# Mutating a minibinder against a DUF3244 protein

The target is a DUF3244 domain-containing protein from a Chitinophagales bacterium.

Target sequence: MKFFSTLCALFLSVLFSRAQTKILDSFIDWPSGNLTVFLSDSLPVQSVQILIGSAPDSSDLSNQTFSLGTNLTEADNMLILPIGSFSHGDYYMDILVTVEGNTVAEMEYKATYSN

Starting binder: DIQFFNGFAVKIVEAGGQTYTLGAKAVKDEDDPDRLLARLIATNSDPAAPPVVAYIYLDEDDEEALEAFLEAIPEELVEDMLELYELALELARQ

Structure prediction before any mutation:
Amino acid sequence: MKFFSTLCALFLSVLFSRAQTKILDSFIDWPSGNLTVFLSDSLPVQSVQILIGSAPDSSDLSNQTFSLGTNLTEADNMLILPIGSFSHGDYYMDILVTVEGNTVAEMEYKATYSN
Amino acid sequence: DIQFFNGFAVKIVEAGGQTYTLGAKAVKDEDDPDRLLARLIATNSDPAAPPVVAYIYLDEDDEEALEAFLEAIPEELVEDMLELYELALELARQ
Repeated sequence: MKFFSTLCALFLSVLFSRAQTKILDSFIDWPSGNLTVFLSDSLPVQSVQILIGSAPDSSDLSNQTFSLGTNLTEADNMLILPIGSFSHGDYYMDILVTVEGNTVAEMEYKATYSN
Repeated sequence: DIQFFNGFAVKIVEAGGQTYTLGAKAVKDEDDPDRLLARLIATNSDPAAPPVVAYIYLDEDDEEALEAFLEAIPEELVEDMLELYELALELARQ
């Protein structure tokens, strides 16, 4: 029965799926301009979009997308992204990671570079 | 001079002609929120160099993982890294 097999496959997929890949943390190295993103698993990342704004809900300072075959470095549940250098100040960062066709986001993360 | 972002206690340190950014944060384990772990990171300003990272479960007294991390970073950074680690633990207890 095609309907039963399809439902069973979907149900088993849910039962065997870990929670969708999550962004656990992020860490920015201000001198090098590298952002490290910690993920809940080591699944291959298809793309990452980094939005940086001077205010919430803005991306006036940066809008970058990294994909396989670009400056996307993966190691043990981590992504290392060359987002560029910034002056001292407050920034609002959105991090969007696409894994297995699903996009997860950490929105309006405030990042402060201070003395 | 210790900075903070995303809950990390952070310090930028010059050692051996290189610039390092050190970070420490105590977080709840994703799979068991009753367990705390410390996430330690040391990065080099060279964008091609991978960061050195450790995850230290605070309830296991995981001295081996901490020692392995400290052995993987330049000796000049160890004292600063330990200062950040202790600060992260102190903040997590608040």

All structures and binding effects here are computed rather than measured, with a model scoring each interface.

## Round 1

Q: The binder's loop residue Asn6 hydrogen-bonds to target Asp25 and Ser26 and rests against Tyr109. What does Asn6Leu do?

A: Predicted binding is much weaker, and no reliable pose emerges. Leucine is similar in size but cannot make those hydrogen bonds, which probably matters.

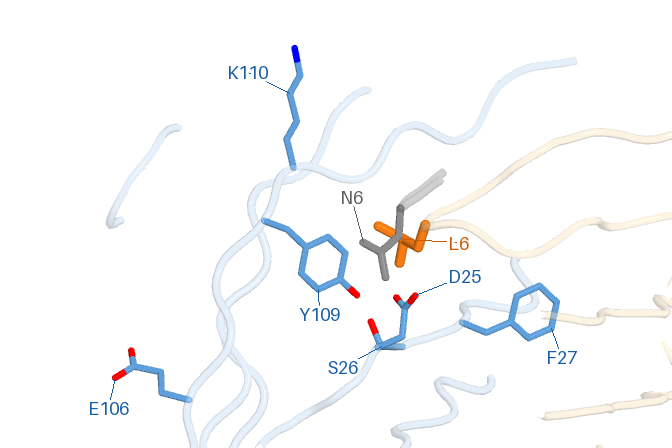
Asn6Leu near target Asp25, Ser26 and Tyr109, with the old side chain gray, the new one orange and target residues blue. Throughout, dashed lines are the polar contacts of just the one model drawn; some don't hold up in repeat predictions, and the text doesn't count them.

## Round 2

Q: Can Asn6Ser maintain those links to target Asp25, Ser26 and Tyr109?

A: The variant is far inferior by the score, and its placement is uncertain. Serine is polar, but may lack the reach and the paired donor and acceptor of asparagine's amide.

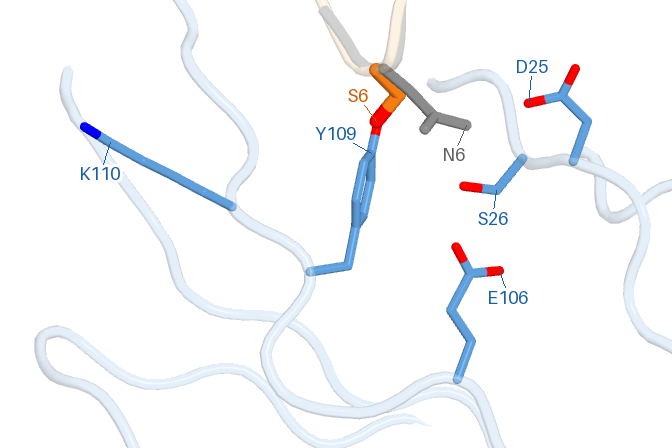
Asn6Ser overlaid on the parent's pose, near target Asp25, Ser26 and Tyr109.

## Round 3

Q: Binder Phe8, on strand 2, lies against target Asp25 and Phe27, while loop residue Pro51 touches target Ile80. How does Phe8His/Pro51Ala fare?

A: It is predicted to be strongly deleterious, with no dependable pose. A more polar ring and a smaller loop residue could each reduce nonpolar packing, but their effects cannot be separated.

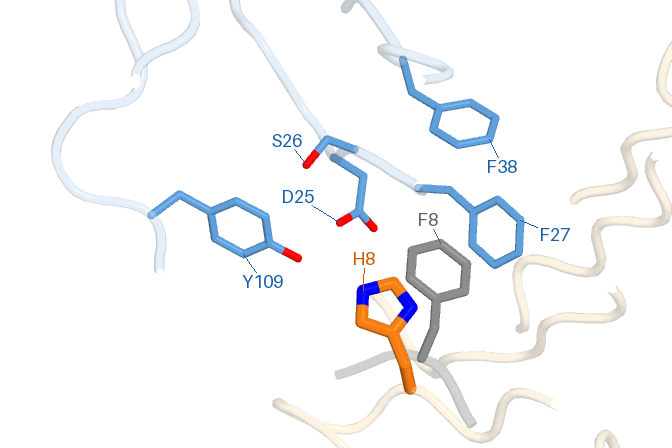
Phe8His overlaid on the parent's pose, near target Asp25 and Phe27.

## Round 4

Q: What if Phe8Asn alone replaces the ring beside target Asp25 and Phe27?

A: Predicted binding is weaker, and the binder is not placed with confidence. A small amide likely covers Phe27 less well than an aromatic ring does.

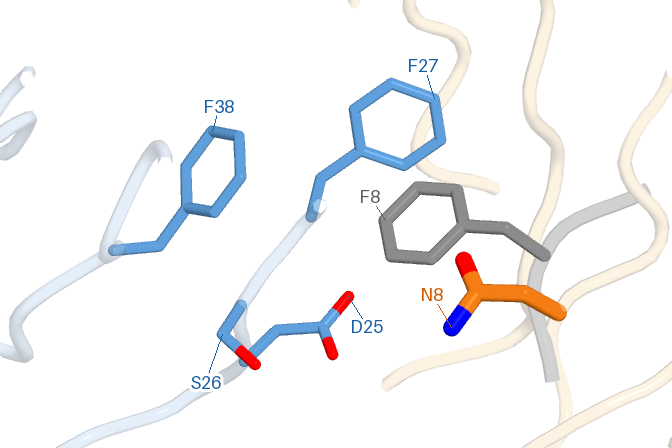
Phe8Asn beside target Asp25, Ser26, Phe27 and Phe38.

## Round 5

Q: Neither binder Ala38, on strand 4, nor loop residue Pro50 touches the target consistently. What comes of Ala38Val/Pro50Leu?

A: The pair is superior by the score and becomes the parent. Leu50 reaches target Ala75, Val38 makes no lasting contact, and binder Gln3 stops packing against target Ser114. The added nonpolar contact may help, as may valine's preference for strands, but neither mutation is tested alone.

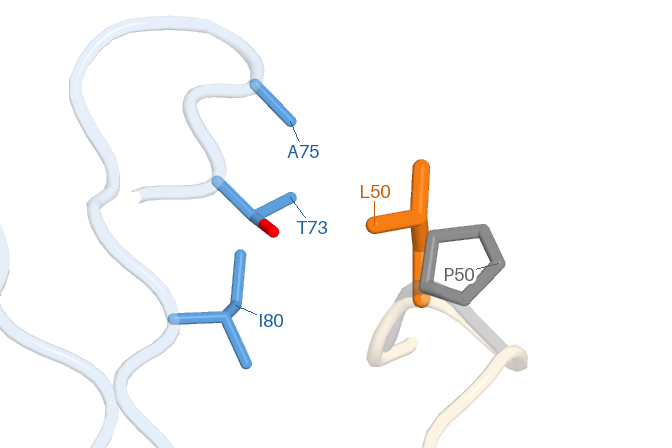
Pro50Leu near target Thr73, Ala75 and Ile80.

## Round 6

Q: On strand 1, binder Gln3 hydrogen-bonds to the backbone of target Ser114. Binder Asn6 bonds to target Asp25 and touches Tyr109. What is the effect of Gln3Met/Asn6Ile?

A: Predicted binding is far weaker, without a trustworthy pose. Both amides are gone. The result fits the earlier sensitivity of position 6, though Met3 could also contribute.

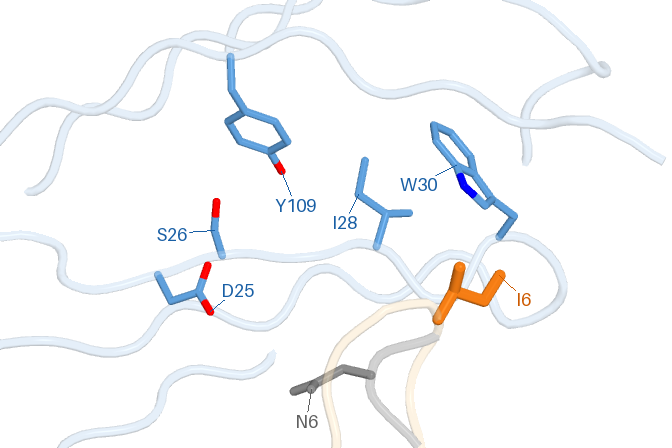
Asn6Ile near target Asp25, Ser26 and Tyr109.

## Round 7

Q: Binder Leu58, on strand 5, has no persistent target contact. Does Leu58Ile matter?

A: It is predicted to be beneficial and is carried forward. Ile58 also stays off the target, but binder Ile41 gains target Phe38, and binder Ser45 hydrogen-bonds to target Asp29 and touches Pro31. Binder Glu30 loses target Lys22 and Leu24, and binder Val53 loses Phe38. The effect seems indirect, perhaps because isoleucine suits the strand and subtly reseats the sheet.

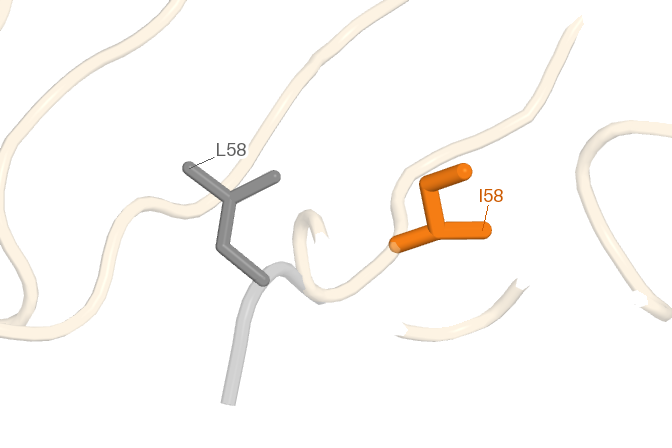
Leu58Ile, with the old binder overlaid on the new pose and no target residue close enough to draw.

## Round 8

Q: On strand 4, binder Ile41 sits against target Phe27 and Phe38. What happens with Ile41Lys?

A: The variant is markedly inferior by the score and yields no reliable pose. Burying a charge against two aromatic rings is probably costly.

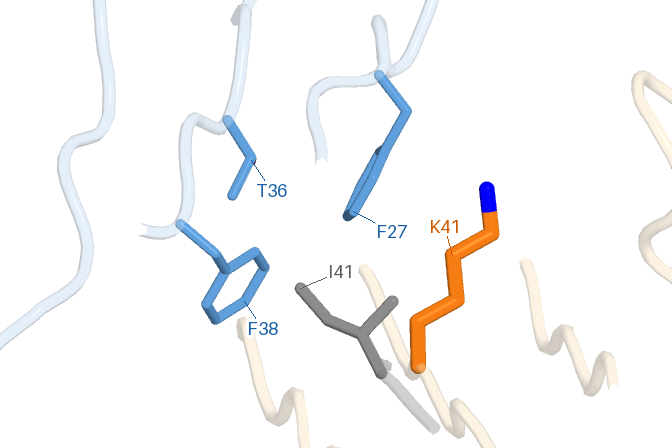
Ile41Lys near target Phe27, Thr36 and Phe38.

## Round 9

Q: Binder Gln3 now only grazes target Trp30, Ser114 and Asn115. How does Gln3Met perform alone?

A: Predicted binding is much weaker. Met3 packs against target Tyr113, and binder Val53 gains target Met78. However, binder Arg39 loses target Phe38, and binder Ser45 loses target Asp29 and Pro31. Those distant losses may outweigh the gains, though why methionine would cause them is unclear.

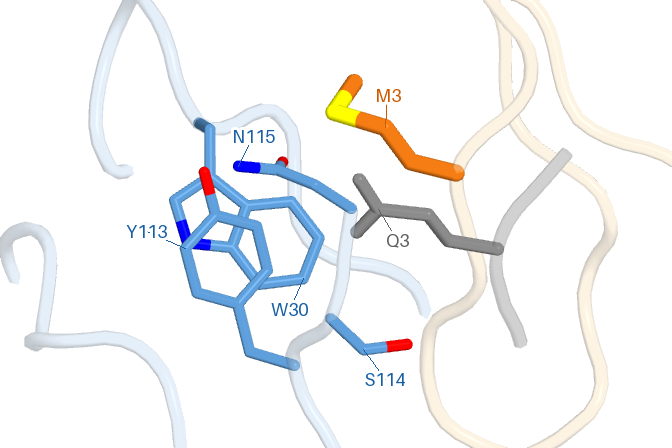
Gln3Met near target Trp30, Tyr113, Ser114 and Asn115.

## Round 10

Q: Besides Gln3's light contacts, the binder has Ile12 on strand 2 resting against target Pro31. What does Gln3Asn/Ile12Thr bring?

A: The combination is predicted to be highly deleterious, and its pose is uncertain. Threonine offers Pro31 less nonpolar surface, a plausible cause, but the shorter amide at position 3 cannot be excluded.

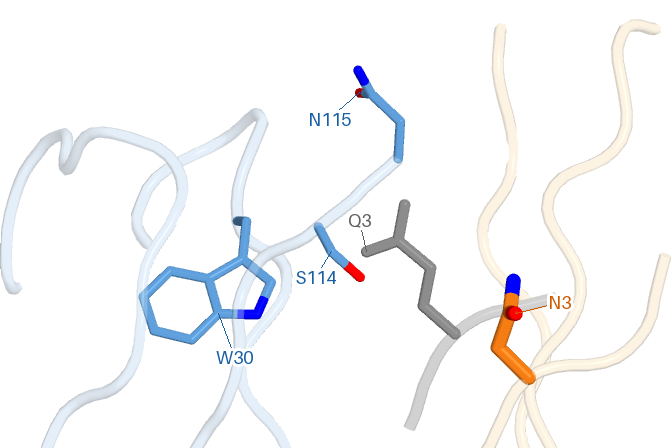
Gln3Asn near target Trp30, Ser114 and Asn115.

## Round 11

Q: What does Gln3Leu do where glutamine brushes target Trp30, Ser114 and Asn115?

A: It is predicted to be neutral, so the parent stays. Leu3 packs against target Trp30 and Tyr113 with no evident gain. Since leucine is tolerated, nonpolar character alone does not explain the methionine result.

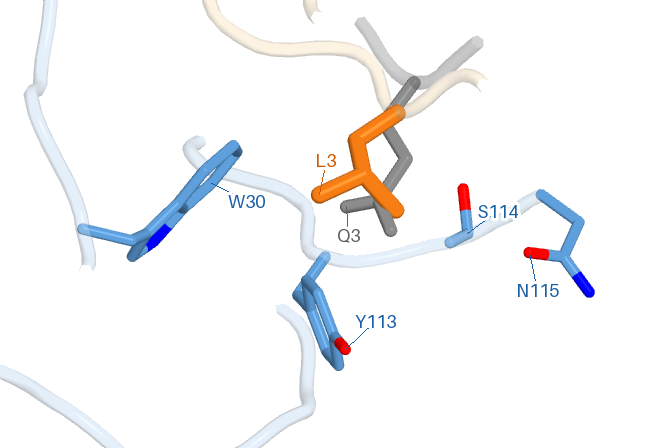
Gln3Leu beside target Trp30, Tyr113, Ser114 and Asn115.

## Round 12

Q: Binder Phe8 covers target Asp25 and Phe27, and binder Tyr55, on strand 5, meets target Phe38 and Met78. How does Phe8Asn/Tyr55Arg compare with the parent?

A: It is inferior by the score. Asn8 only skims target Asp25 and Ser26. Arg55 keeps Phe38 and hydrogen-bonds to the backbone of target Asp76, but loses Met78. Binder Phe5 also loses target Ser26, Phe27 and Trp30. Phe8Asn was deleterious on an earlier parent and may suffice as the explanation, leaving arginine's effect unresolved.

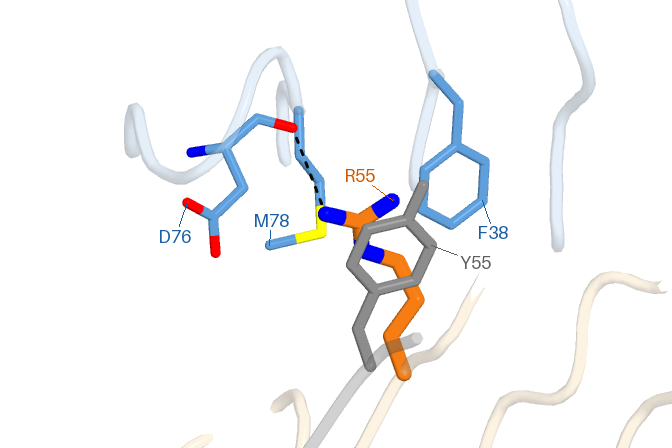
Tyr55Arg near target Phe38, Asp76 and Met78.

## Round 13

Q: Binder Val10, on strand 2, presses against target Phe27. What follows from Val10Arg?

A: Predicted binding becomes far weaker, with no convincing pose. A long, charged side chain probably fits poorly into this compact nonpolar contact.

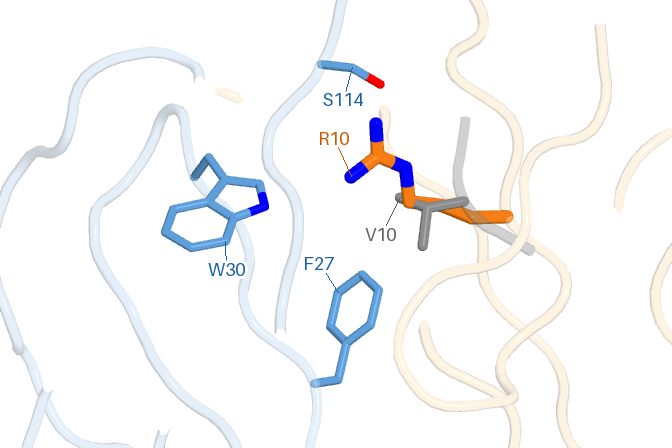
Val10Arg near target Phe27, Trp30 and Ser114.

## Round 14

Q: Gln3Gly removes the side chain that grazes target Trp30, Ser114 and Asn115. What is the result?

A: The score is essentially unchanged, and the parent is retained. Gly3 makes only faint contact with target Tyr113 and Ser114. The glutamine side chain appears dispensable, although not every replacement is tolerated.

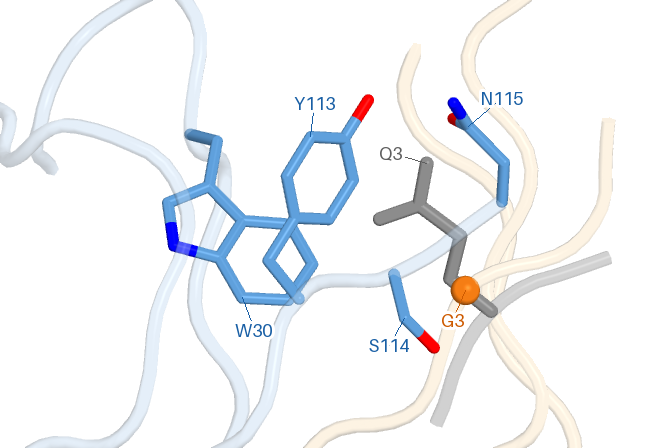
Gln3Gly near target Trp30, Tyr113, Ser114 and Asn115.

## Round 15

Q: On strand 1, binder Phe5 nestles among target Ser26, Phe27, Ile28, Trp30, Leu35, Met93, Tyr109 and Ala111. How does Phe5Met fare?

A: It is far inferior by the score. Met5 retains only Phe27 and Ile28. Binder Thr21, Ile41 and Thr43 also lose packing, and new contacts from binder Glu30, Pro47 and Val53 do not compensate. This largely nonpolar pocket seems to need a broad, rigid ring.

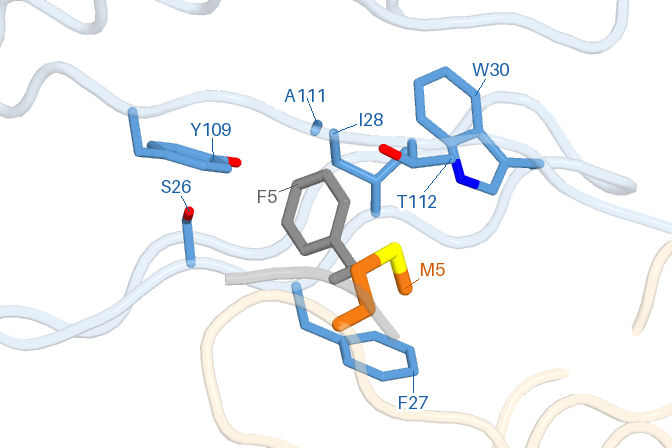
Phe5Met among target Phe27, Ile28, Trp30, Tyr109 and Ala111.

## Round 16

Q: The binder's loop residue Pro47 makes no steady contact with the target. What does Pro47Asp do?

A: Predicted binding is stronger, and this variant becomes the parent. Asp47 makes no steady contact either, and binder Phe5 loses target Ser26. The contacts do not explain the gain.

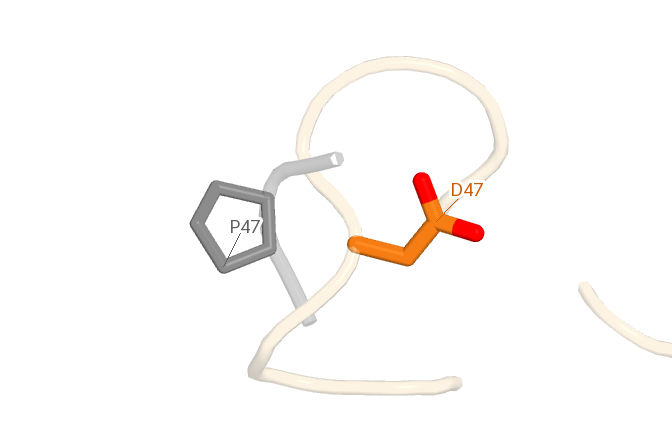
Pro47Asp, with no target residue close enough to draw.

## Round 17

Q: Binder Phe5 contacts target Phe27, Ile28, Trp30, Tyr109 and Ala111. Binder Arg39, on strand 4, forms a salt bridge with target Asp25 and touches Phe38. What is the effect of Phe5Met/Arg39Lys?

A: It is predicted to be strongly deleterious, with no reliable pose. Phe5Met alone was very costly on the previous parent, so this says little about whether lysine can replace Arg39.

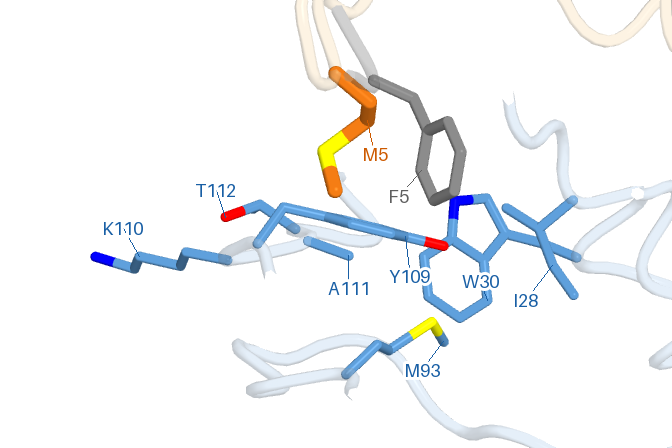
Phe5Met overlaid on the parent's pose, near target Ile28, Trp30, Tyr109 and Ala111.

## What this target wants

The best design carries Ala38Val/Pro47Asp/Pro50Leu/Leu58Ile. It is far superior to the start by the score, and its interface is predicted with confidence.

Final binder: DIQFFNGFAVKIVEAGGQTYTLGAKAVKDEDDPDRLLVRLIATNSDDAALPVVAYIYIDEDDEEALEAFLEAIPEELVEDMLELYELALELARQ

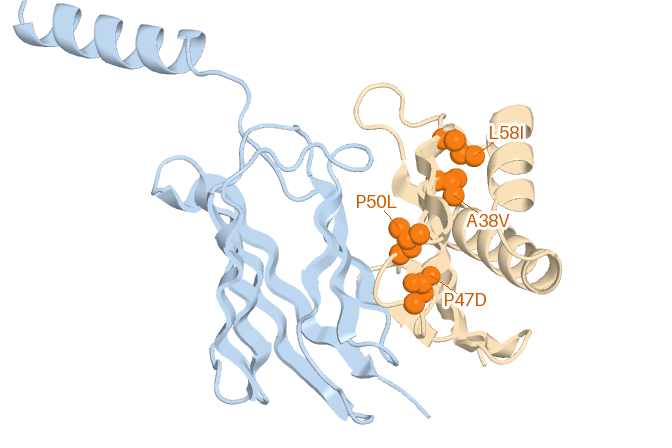
The final complex, with the target pale blue, the binder pale orange and side chains that differ from the start as orange spheres.

The predictions favor nonpolar cover for target Phe27 and its neighbors. On the binder, that means phenylalanine at position 5 for the pocket by target Ile28, Trp30 and Tyr109, another at 8, and branched, uncharged side chains at 10 and 41. They also favor Asn6, which hydrogen-bonds to target Ser26 in the final model.

Other modelled contacts are not tested individually. Binder Lys25 and Arg39 pair with target Asp25, while binder Thr21, Thr43 and Ser45 hydrogen-bond to target Asp29. Binder Ile12 rests on target Pro31, and binder Tyr55 on target Phe38 and Met78.

The predictions argue against charges at binder positions 10 and 41, losing the rings at 5 and 8, replacing Asn6, and methionine at 3. They favor keeping the central contacts and exploring nearby loops and strands, since every retained mutation replaces a residue that had no steady contact with the target.